Engineer: Which surface of the target does the binder cover?

Analyst: It covers a patch of a C_GCAxxG_C_C family protein from Muribaculaceae, formed by two helical stretches and the loop residues between them.

Engineer: The target sequence is: MENMKYTLDQRVERARQLRAQGYNCAQCLLLSFDDIIEGDSRLLADISHGFGSGLGASGEICGAVTGSAMVLGLVHKDLPRPELYRHVREAVTAFDNLEGYTDCRDLKKEGGKPCIDLITDAVALLHNRLSAQDA

The starting binder, a nanobody numbered sequentially along its chain, is: QVQLVESGGRLVQTGGSLRLSCAASGDTFSIIRIGWFRQAPGKEREFVAAIWIADGKTYYADSVAGRFTISRDNAKNTVALQMNSLKPEDTAIYYCAALASVSSRRRELYWGQGTQVTVSS

Predicted structure:
């Protein structure tokens, strides 16, 4: 069971603070779960850096989604692959159902949410998923 | 399939207010986001405001922020755009638009036929 130390509001605020410091969406997502993921924060920031703007600004999958997958991989490192993949698929599906798209190029279309709101939405979705699993 | 019908467009004076309405019907459960775009004569269609159905969050174009308010009545499947402090540059055909899920990971953007708003000097 994950031993979460942040409330939802604290985690969202941490993601906003990371964004204000210049971190990209994948970095913000991953590092806002630093209370429950293992690993050196500098290494985690470096690894996630290339996932911004849909994989190095290619417009592919949103960094808030890949950041969620990174958190799940670290939190569930002892699960069999099919079970880890189920958690990731469910997280991807939840984001897709909320936002309408998963790719950065589609999410940035006119009328889309600002990136900070996509990040905080993904943080909340993942936080609530992990909280429900603790129950 | 989603059908959208706008109403409420008319002539108003600068500084006036107007409320547009959009009634959604058909597969309304599939709607992810619904909102308003507008097109002035000789210009491209532009975003005005939107509301996401699942979380209720609203977003506005910079040109209308603080003057327009989008709201939703879940019971009636309607979305409204309250437009205050209207300016001549707000003159346009206003279109209701809905982003809907049509199948797994497939999305479609549905459009109403538009309602004319004219703001006189």
């Amino acid at each position: 069971m994950e031993n979460m130390k942040y409330t939802l509001d604290q985690r969202v605020e941490r993601a906003r603070q990371l964004r204000a410091q210049g971190y990209n969406c994948a970095q913000c997502l991953l590092l806002s779960f630093d209370d429950i993921i293992e690993g050196d924060s500098r290494l985690l920031a470096d690894i996630s850096h290339g996932f911004g703007s849909g994989l190095g600004a290619s417009g592919e999958i949103c960094g808030a989604v890949t950041g969620s997958a990174m958190v799940l991989g670290l939190v569930h490192k002892d699960l069999p692959r099919p079970e880890l993949y189920r958690h990731v698929r469910e997280a991807v599906t939840a984001f897709d159902n909320l936002e309408g798209y998963t790719d950065c190029r589609d999410l940035k279309k006119e009328g889309g949410k600002p990136c900070i709101d996509l990040i905080t939405d993904a943080v909340a979705l993942l936080h609530n998923r992990l909280s429900a699993q603790d129950a | 399939q989603v059908q959208l019908v706008e109403s409420g467009g008319r002539l108003v004076q600068t500084g006036g207010s107007l409320r547009l309405s959009c009634a959604a019907s058909g597969d309304t459960f599939s709607i992810i986001r619904i909102g308003w775009f507008r097109q002035a004569p000789g210009k491209e269609r532009e975003f005005v405001a939107a509301i996401w159905i699942a979380d209720g969050k609203t977003y506005y174009a910079d040109s209308v922020a603080g003057r327009f308010t989008i709201s939703r009545d879940n019971a009636k499947n309607t979305v409204a755009l309250q437009m205050n402090s209207l300016k001549p540059e707000d003159t346009a055909i206003y279109y209701c638009a809905a982003l809907a899920s049509v199948s797994s990971r497939r999305r479609e953007l549905y459009w109403g036929q538009g309602t004319q708003v004219t703001v006189s000097s």

How much of this is measured?

Analyst: Nothing, as all structures and outcomes are computed predictions without experimental checks. Each trial makes replacements in the binder and is compared with the best design so far.

Engineer: The first trial pairs I32H in CDR1 with R107K in CDR3. I32 touches target G100. R107 forms a salt bridge with target D96, hydrogen-bonds to the D96 and G100 backbones, and rests against G100 and Y101. Does affinity go up or down?

Analyst: Up, in the prediction, so both carry forward. H32 adds a hydrogen bond to the target's N97 backbone, while K107 keeps arginine's contacts except the D96 backbone bond. Binder W52 and A54 also gain contact with target E99 and L98, respectively. Histidine's new bond may help, but neither replacement is isolated.

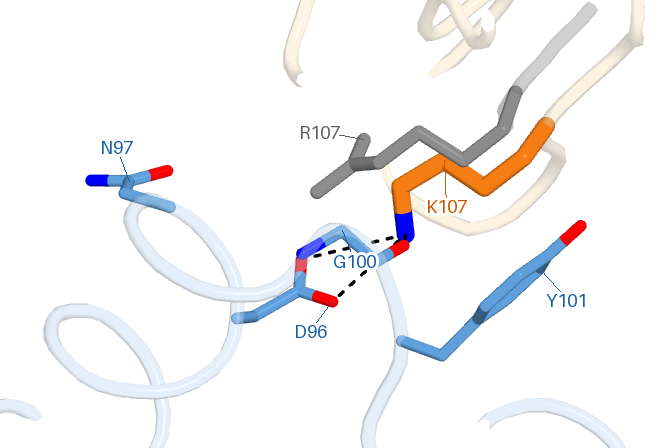
R107K near target D96, N97, G100 and Y101, with the old side chain gray, the new one orange and target residues blue. In every panel, a dashed line is a polar contact in that particular model; some don't hold up in repeat predictions, and the text doesn't count them.

Engineer: Next come L99I and K107N in CDR3. L99 lies against target G100 and Y101, and K107 pairs with target D96. Do they favour or disfavour binding?

Analyst: They strongly disfavour predicted binding, leaving no reliable placement. Asparagine cannot form the salt bridge and isoleucine branches closer to the backbone, so either could be responsible.

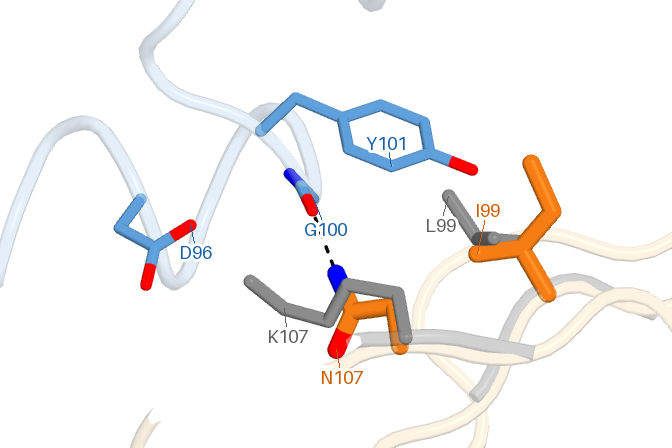
K107N and L99I beside target D96, G100 and Y101.

Engineer: R33 in CDR1 hydrogen-bonds to the target's G111 backbone. D55 in CDR2 touches target L98 and pairs with K113, though near the like-charged D121. Weaker or stronger with R33M and D55N?

Analyst: Much weaker, as modelled, with no dependable pose. Methionine cannot donate arginine's hydrogen bond and asparagine lacks aspartate's charge; both losses may matter.

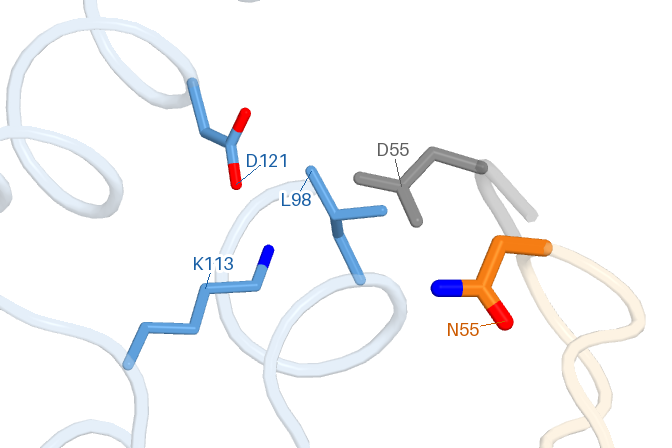
D55N beside target L98, K113 and D121.

Engineer: W52 in CDR2 sits against target E99, G112 and K113. Does W52F give the target a stronger partner?

Analyst: Yes, a stronger predicted partner, and F52 stays. It touches the same residues, although binder framework residue F47 loses a backbone hydrogen bond to target E110. The smaller ring may fit more comfortably, but the contacts alone don't explain the gain.

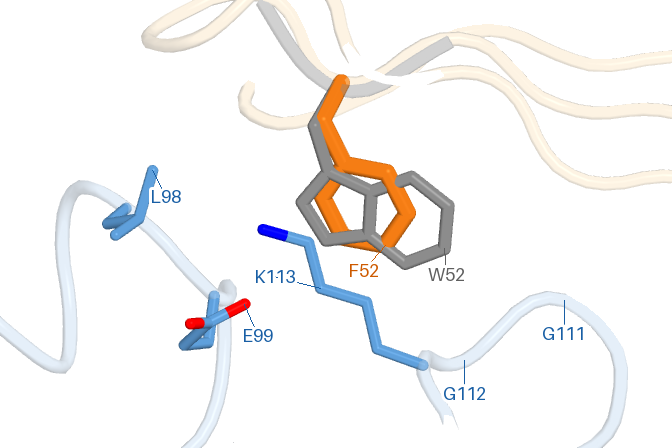
W52F among target L98, E99 and G111 to K113.

Engineer: H32 bonds to the target's N97 backbone and touches G100. What does H32L do to affinity?

Analyst: It lowers predicted affinity. Leucine only grazes those residues, and a new bond from binder R33 to the target's E99 backbone doesn't compensate. This suggests histidine's hydrogen bond is worth keeping.

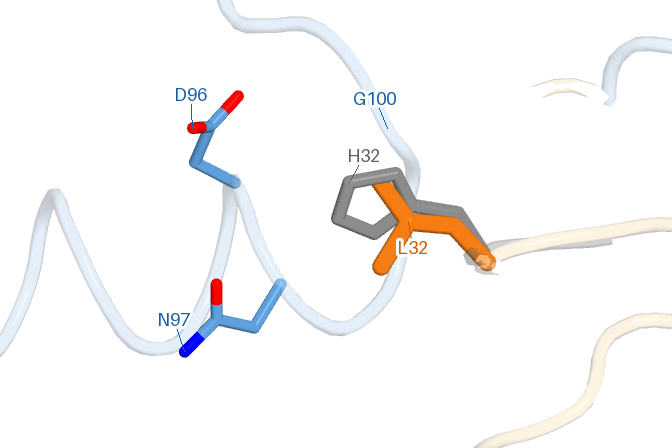
H32L near target D96, N97 and G100.

Engineer: F52 meets target E99, G112 and K113, while L99 meets target G100 and Y101. Do F52L and L99I push affinity up or down?

Analyst: Far down, by prediction, and the binder's position becomes uncertain. Losing the flat ring could spoil the fit, but L99I shares the suspicion.

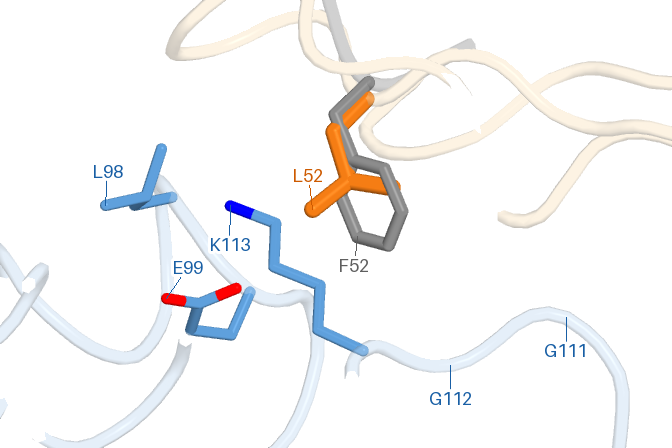
F52L, overlaid on the earlier design's pose, with target L98, E99 and G111 to K113.

Engineer: Y59 in CDR2 lies along target K113 and P114 and hydrogen-bonds to D117. K107 pairs with target D96. Do Y59F and K107D favour or disfavour binding?

Analyst: They heavily disfavour it in the model, which finds no convincing pose. Phenylalanine lacks the bonding hydroxyl, and aspartate would probably repel target D96. Their effects can't be separated.

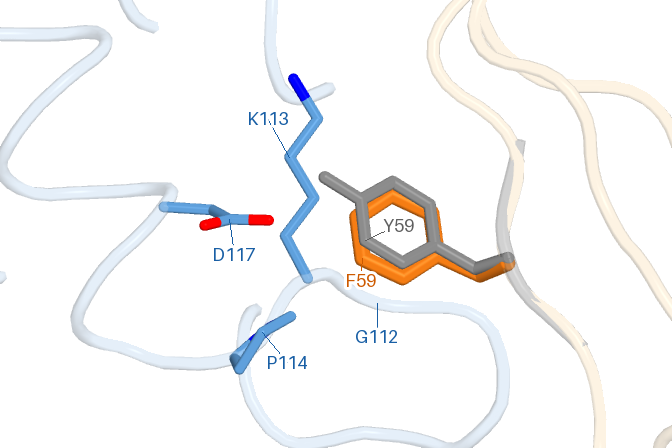
Y59F, overlaid on the earlier design's pose, with target G112 to P114 and D117.

Engineer: Weaker or stronger with Y59L alone, replacing the tyrosine that meets target K113, P114 and D117?

Analyst: Predicted weaker. Leucine touches target G112 and K113 but loses P114 and the D117 bond, and binder F52 loses target E99. Tyrosine's reach and hydroxyl both seem useful.

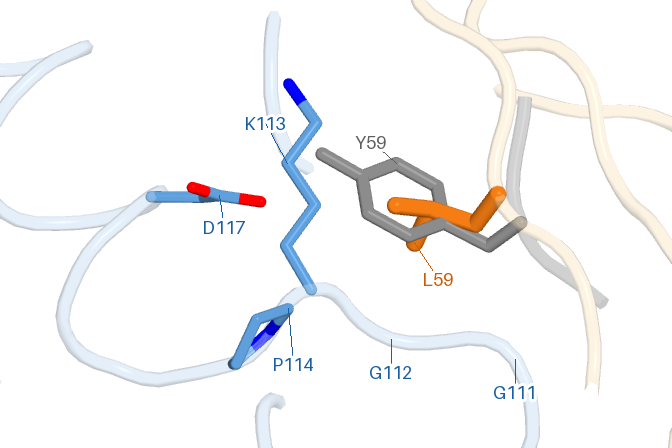
Y59L near target G111 to P114 and D117.

Engineer: D55 touches target L98 and pairs with K113, close to D121. Does D55F make a stronger partner?

Analyst: No, a far weaker one is predicted, without a trustworthy pose. Losing the salt bridge probably outweighs any relief of repulsion from target D121, and the ring may crowd the site.

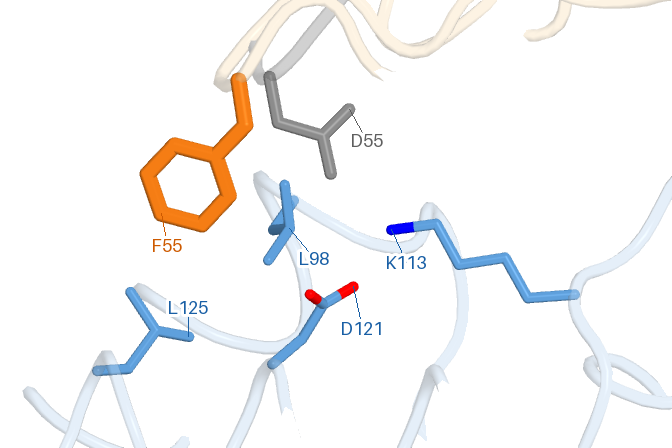
D55F near target L98, K113, D121 and L125.

Engineer: F52 rests against target E99, G112 and K113, and K107 pairs with target D96. What do F52H and K107N do to affinity?

Analyst: They sharply lower computed affinity, and the pose is unresolved. The more polar ring may fit poorly, or the missing salt bridge may be enough to explain it.

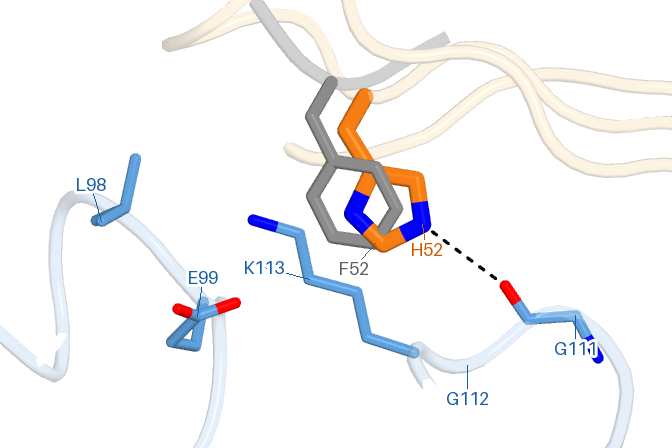
F52H among target L98, E99 and G111 to K113.

Engineer: Does F52I alone, replacing the ring against target E99, G112 and K113, send affinity up or down?

Analyst: Steeply down in the prediction, with no credible placement. Hydrophobicity is apparently insufficient here. A flat ring can lie close against the target's glycine and lysine in a way that branched isoleucine probably cannot.

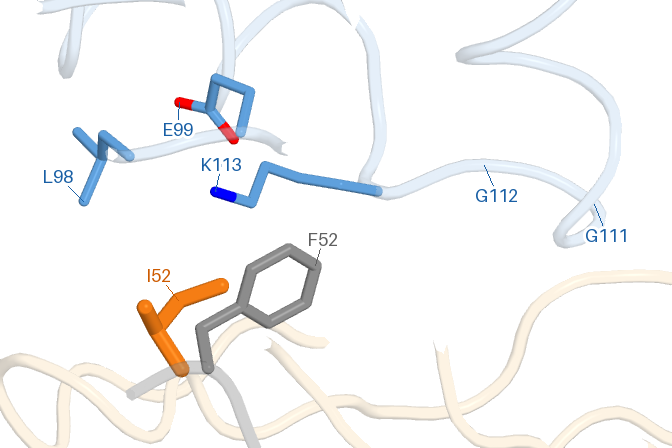
F52I among target L98, E99 and G111 to K113.

Engineer: Does D55G, removing the side chain that touches target L98 and pairs with K113, favour or disfavour binding?

Analyst: It greatly disfavours modelled binding, and no pose is secure. Glycine adds no bulk, so crowding can't explain every loss at this position. The missing charge is the likelier common cause.

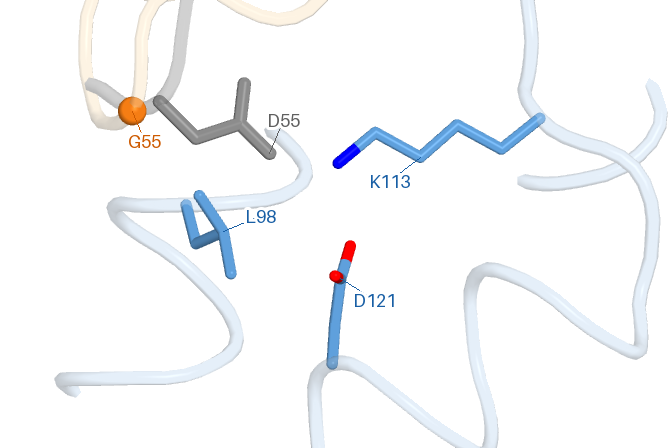
D55G beside target L98, K113 and D121.

Engineer: A54 in CDR2 touches target L98. Weaker or stronger with A54L?

Analyst: Stronger, as predicted, and L54 carries forward. It keeps target L98 and also reaches N97, probably burying more of the helix surface than alanine's methyl group can.

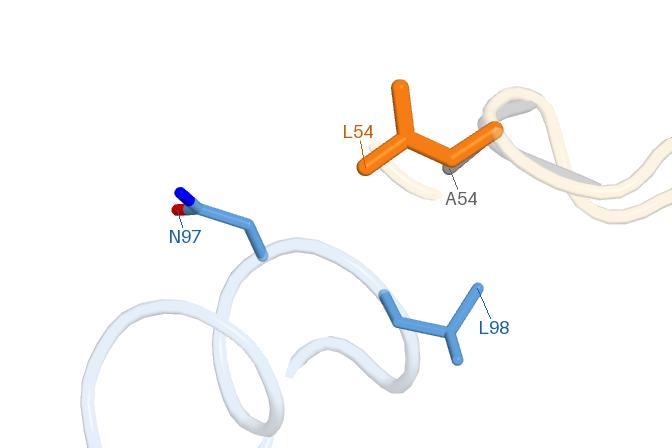
A54L beside target N97 and L98.

Engineer: D55 pairs with target K113, while Y59 meets target K113, P114 and D117. Do D55Y and Y59V make a stronger partner?

Analyst: No, a much weaker one in the model, which cannot place it reliably. The salt bridge and the hydroxyl for target D117 go together, so their shares are unknown.

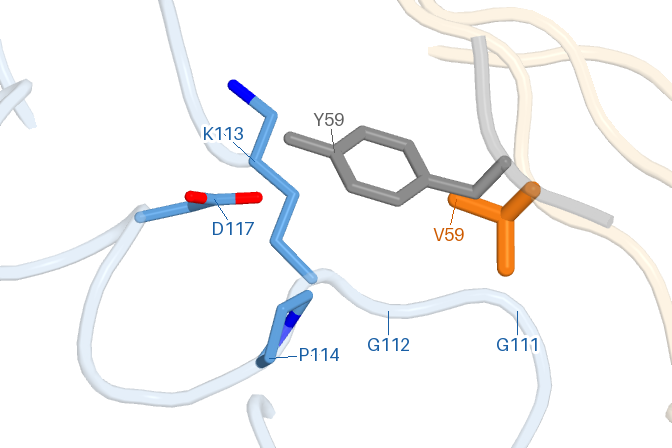
Y59V near target G111 to P114 and D117.

Engineer: F52 touches target E99, G112 and K113, and L54 touches target N97 and L98. What do F52Y and L54I do to affinity?

Analyst: They lower predicted affinity. Y52 keeps target E99 and K113 and bonds to the G111 and K113 backbones, but loses G112. I54 retains leucine's partners. The contacts don't settle the cause, but added hydrogen bonds evidently guarantee no gain.

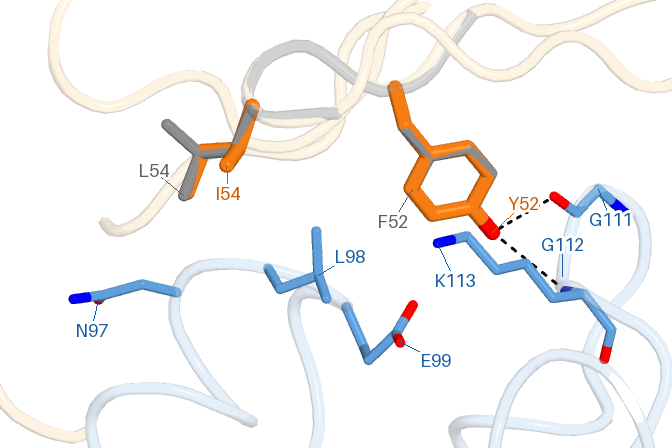
F52Y and L54I with target N97 to E99 and G111 to K113.

Engineer: Do D55W and Y59Q, replacing the salt bridge to target K113 and the tyrosine bonded to target D117, move affinity up or down?

Analyst: Far down, computationally, with no settled pose. Tryptophan is bulky and uncharged, while glutamine can hydrogen-bond but lacks tyrosine's ring. Either might disrupt the fit.

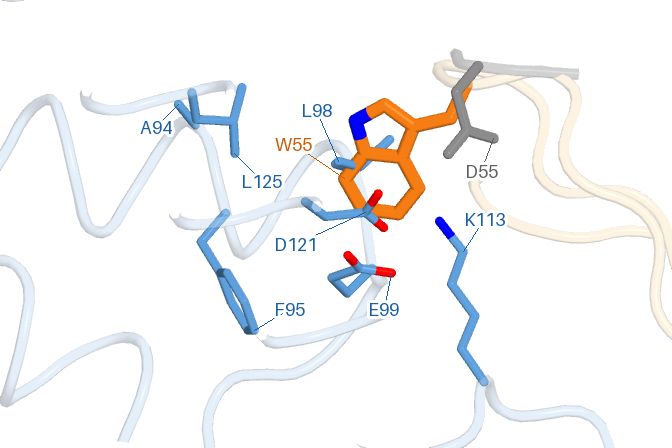
D55W, overlaid on the earlier design's pose, near target L98, K113 and D121.

Engineer: R33 bonds to the target's G111 backbone, and F52 meets target E99, G112 and K113. Do R33S and F52Q favour or disfavour binding?

Analyst: They strongly disfavour predicted binding, leaving the placement doubtful. Serine is probably too short to reach target G111, and glutamine gives up the aromatic face. Neither is isolated.

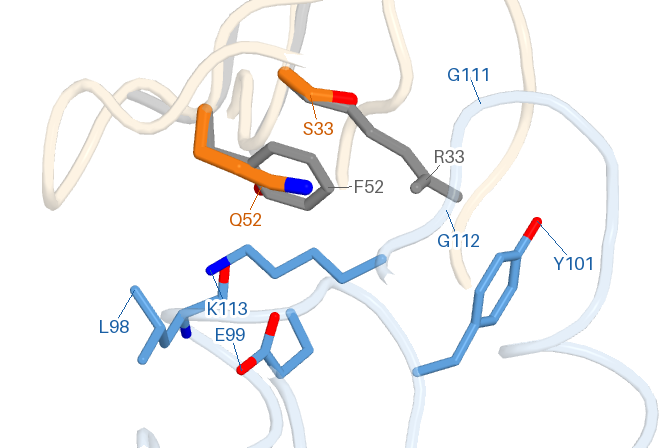
F52Q and R33S, overlaid on the earlier design's pose, near target E99 and G111 to K113.

Engineer: Y59 lies against target K113, P114 and D117, hydrogen-bonding to D117. Weaker or stronger with Y59W?

Analyst: Much weaker, by prediction. Tryptophan touches only target P114 and loses the hydrogen bond. Aromatic character seems insufficient without tyrosine's shape and hydroxyl.

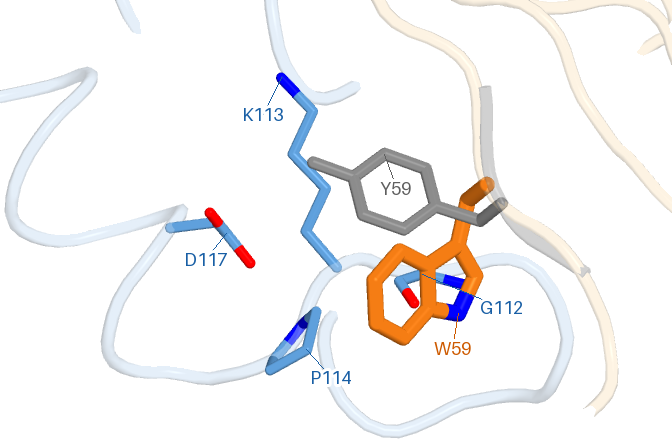
Y59W near target G112 to P114 and D117.

Engineer: Which design is best overall?

Analyst: The one carrying I32H, W52F, A54L and R107K. It is predicted to bind far better than the start, with a confidently modelled interface.

Its sequence is: QVQLVESGGRLVQTGGSLRLSCAASGDTFSIHRIGWFRQAPGKEREFVAAIFILDGKTYYADSVAGRFTISRDNAKNTVALQMNSLKPEDTAIYYCAALASVSSRRKELYWGQGTQVTVSS

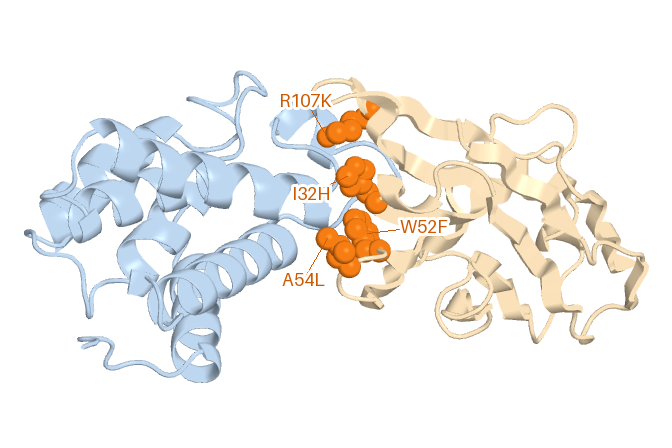
The final complex, target pale blue and binder pale orange, with side chains that differ from the start as orange spheres.

Engineer: What does this target want from a binder?

Analyst: The predictions favour a CDR2 closely fitted around target K113 and the neighbouring helices. That means phenylalanine at binder position 52 against target G112 and K113, leucine at 54 over target N97 and L98, aspartate at 55 pairing with target K113, and tyrosine at 59 bonding to target D117. In CDR1, they favour histidine at 32 for the target's N97 backbone.

Binder K107 pairs with target D96, R33 bonds to the target's G111 backbone, and L99 covers target G100 and Y101. These look worth keeping, though they are only replaced alongside other residues. Binder F47, against target E110 and G111, and K57, paired with target D121, are never varied.

The predictions argue against removing the charge at binder position 55, losing the ring at 52, putting leucine at 32, or exchanging the tyrosine at 59 for either leucine or tryptophan.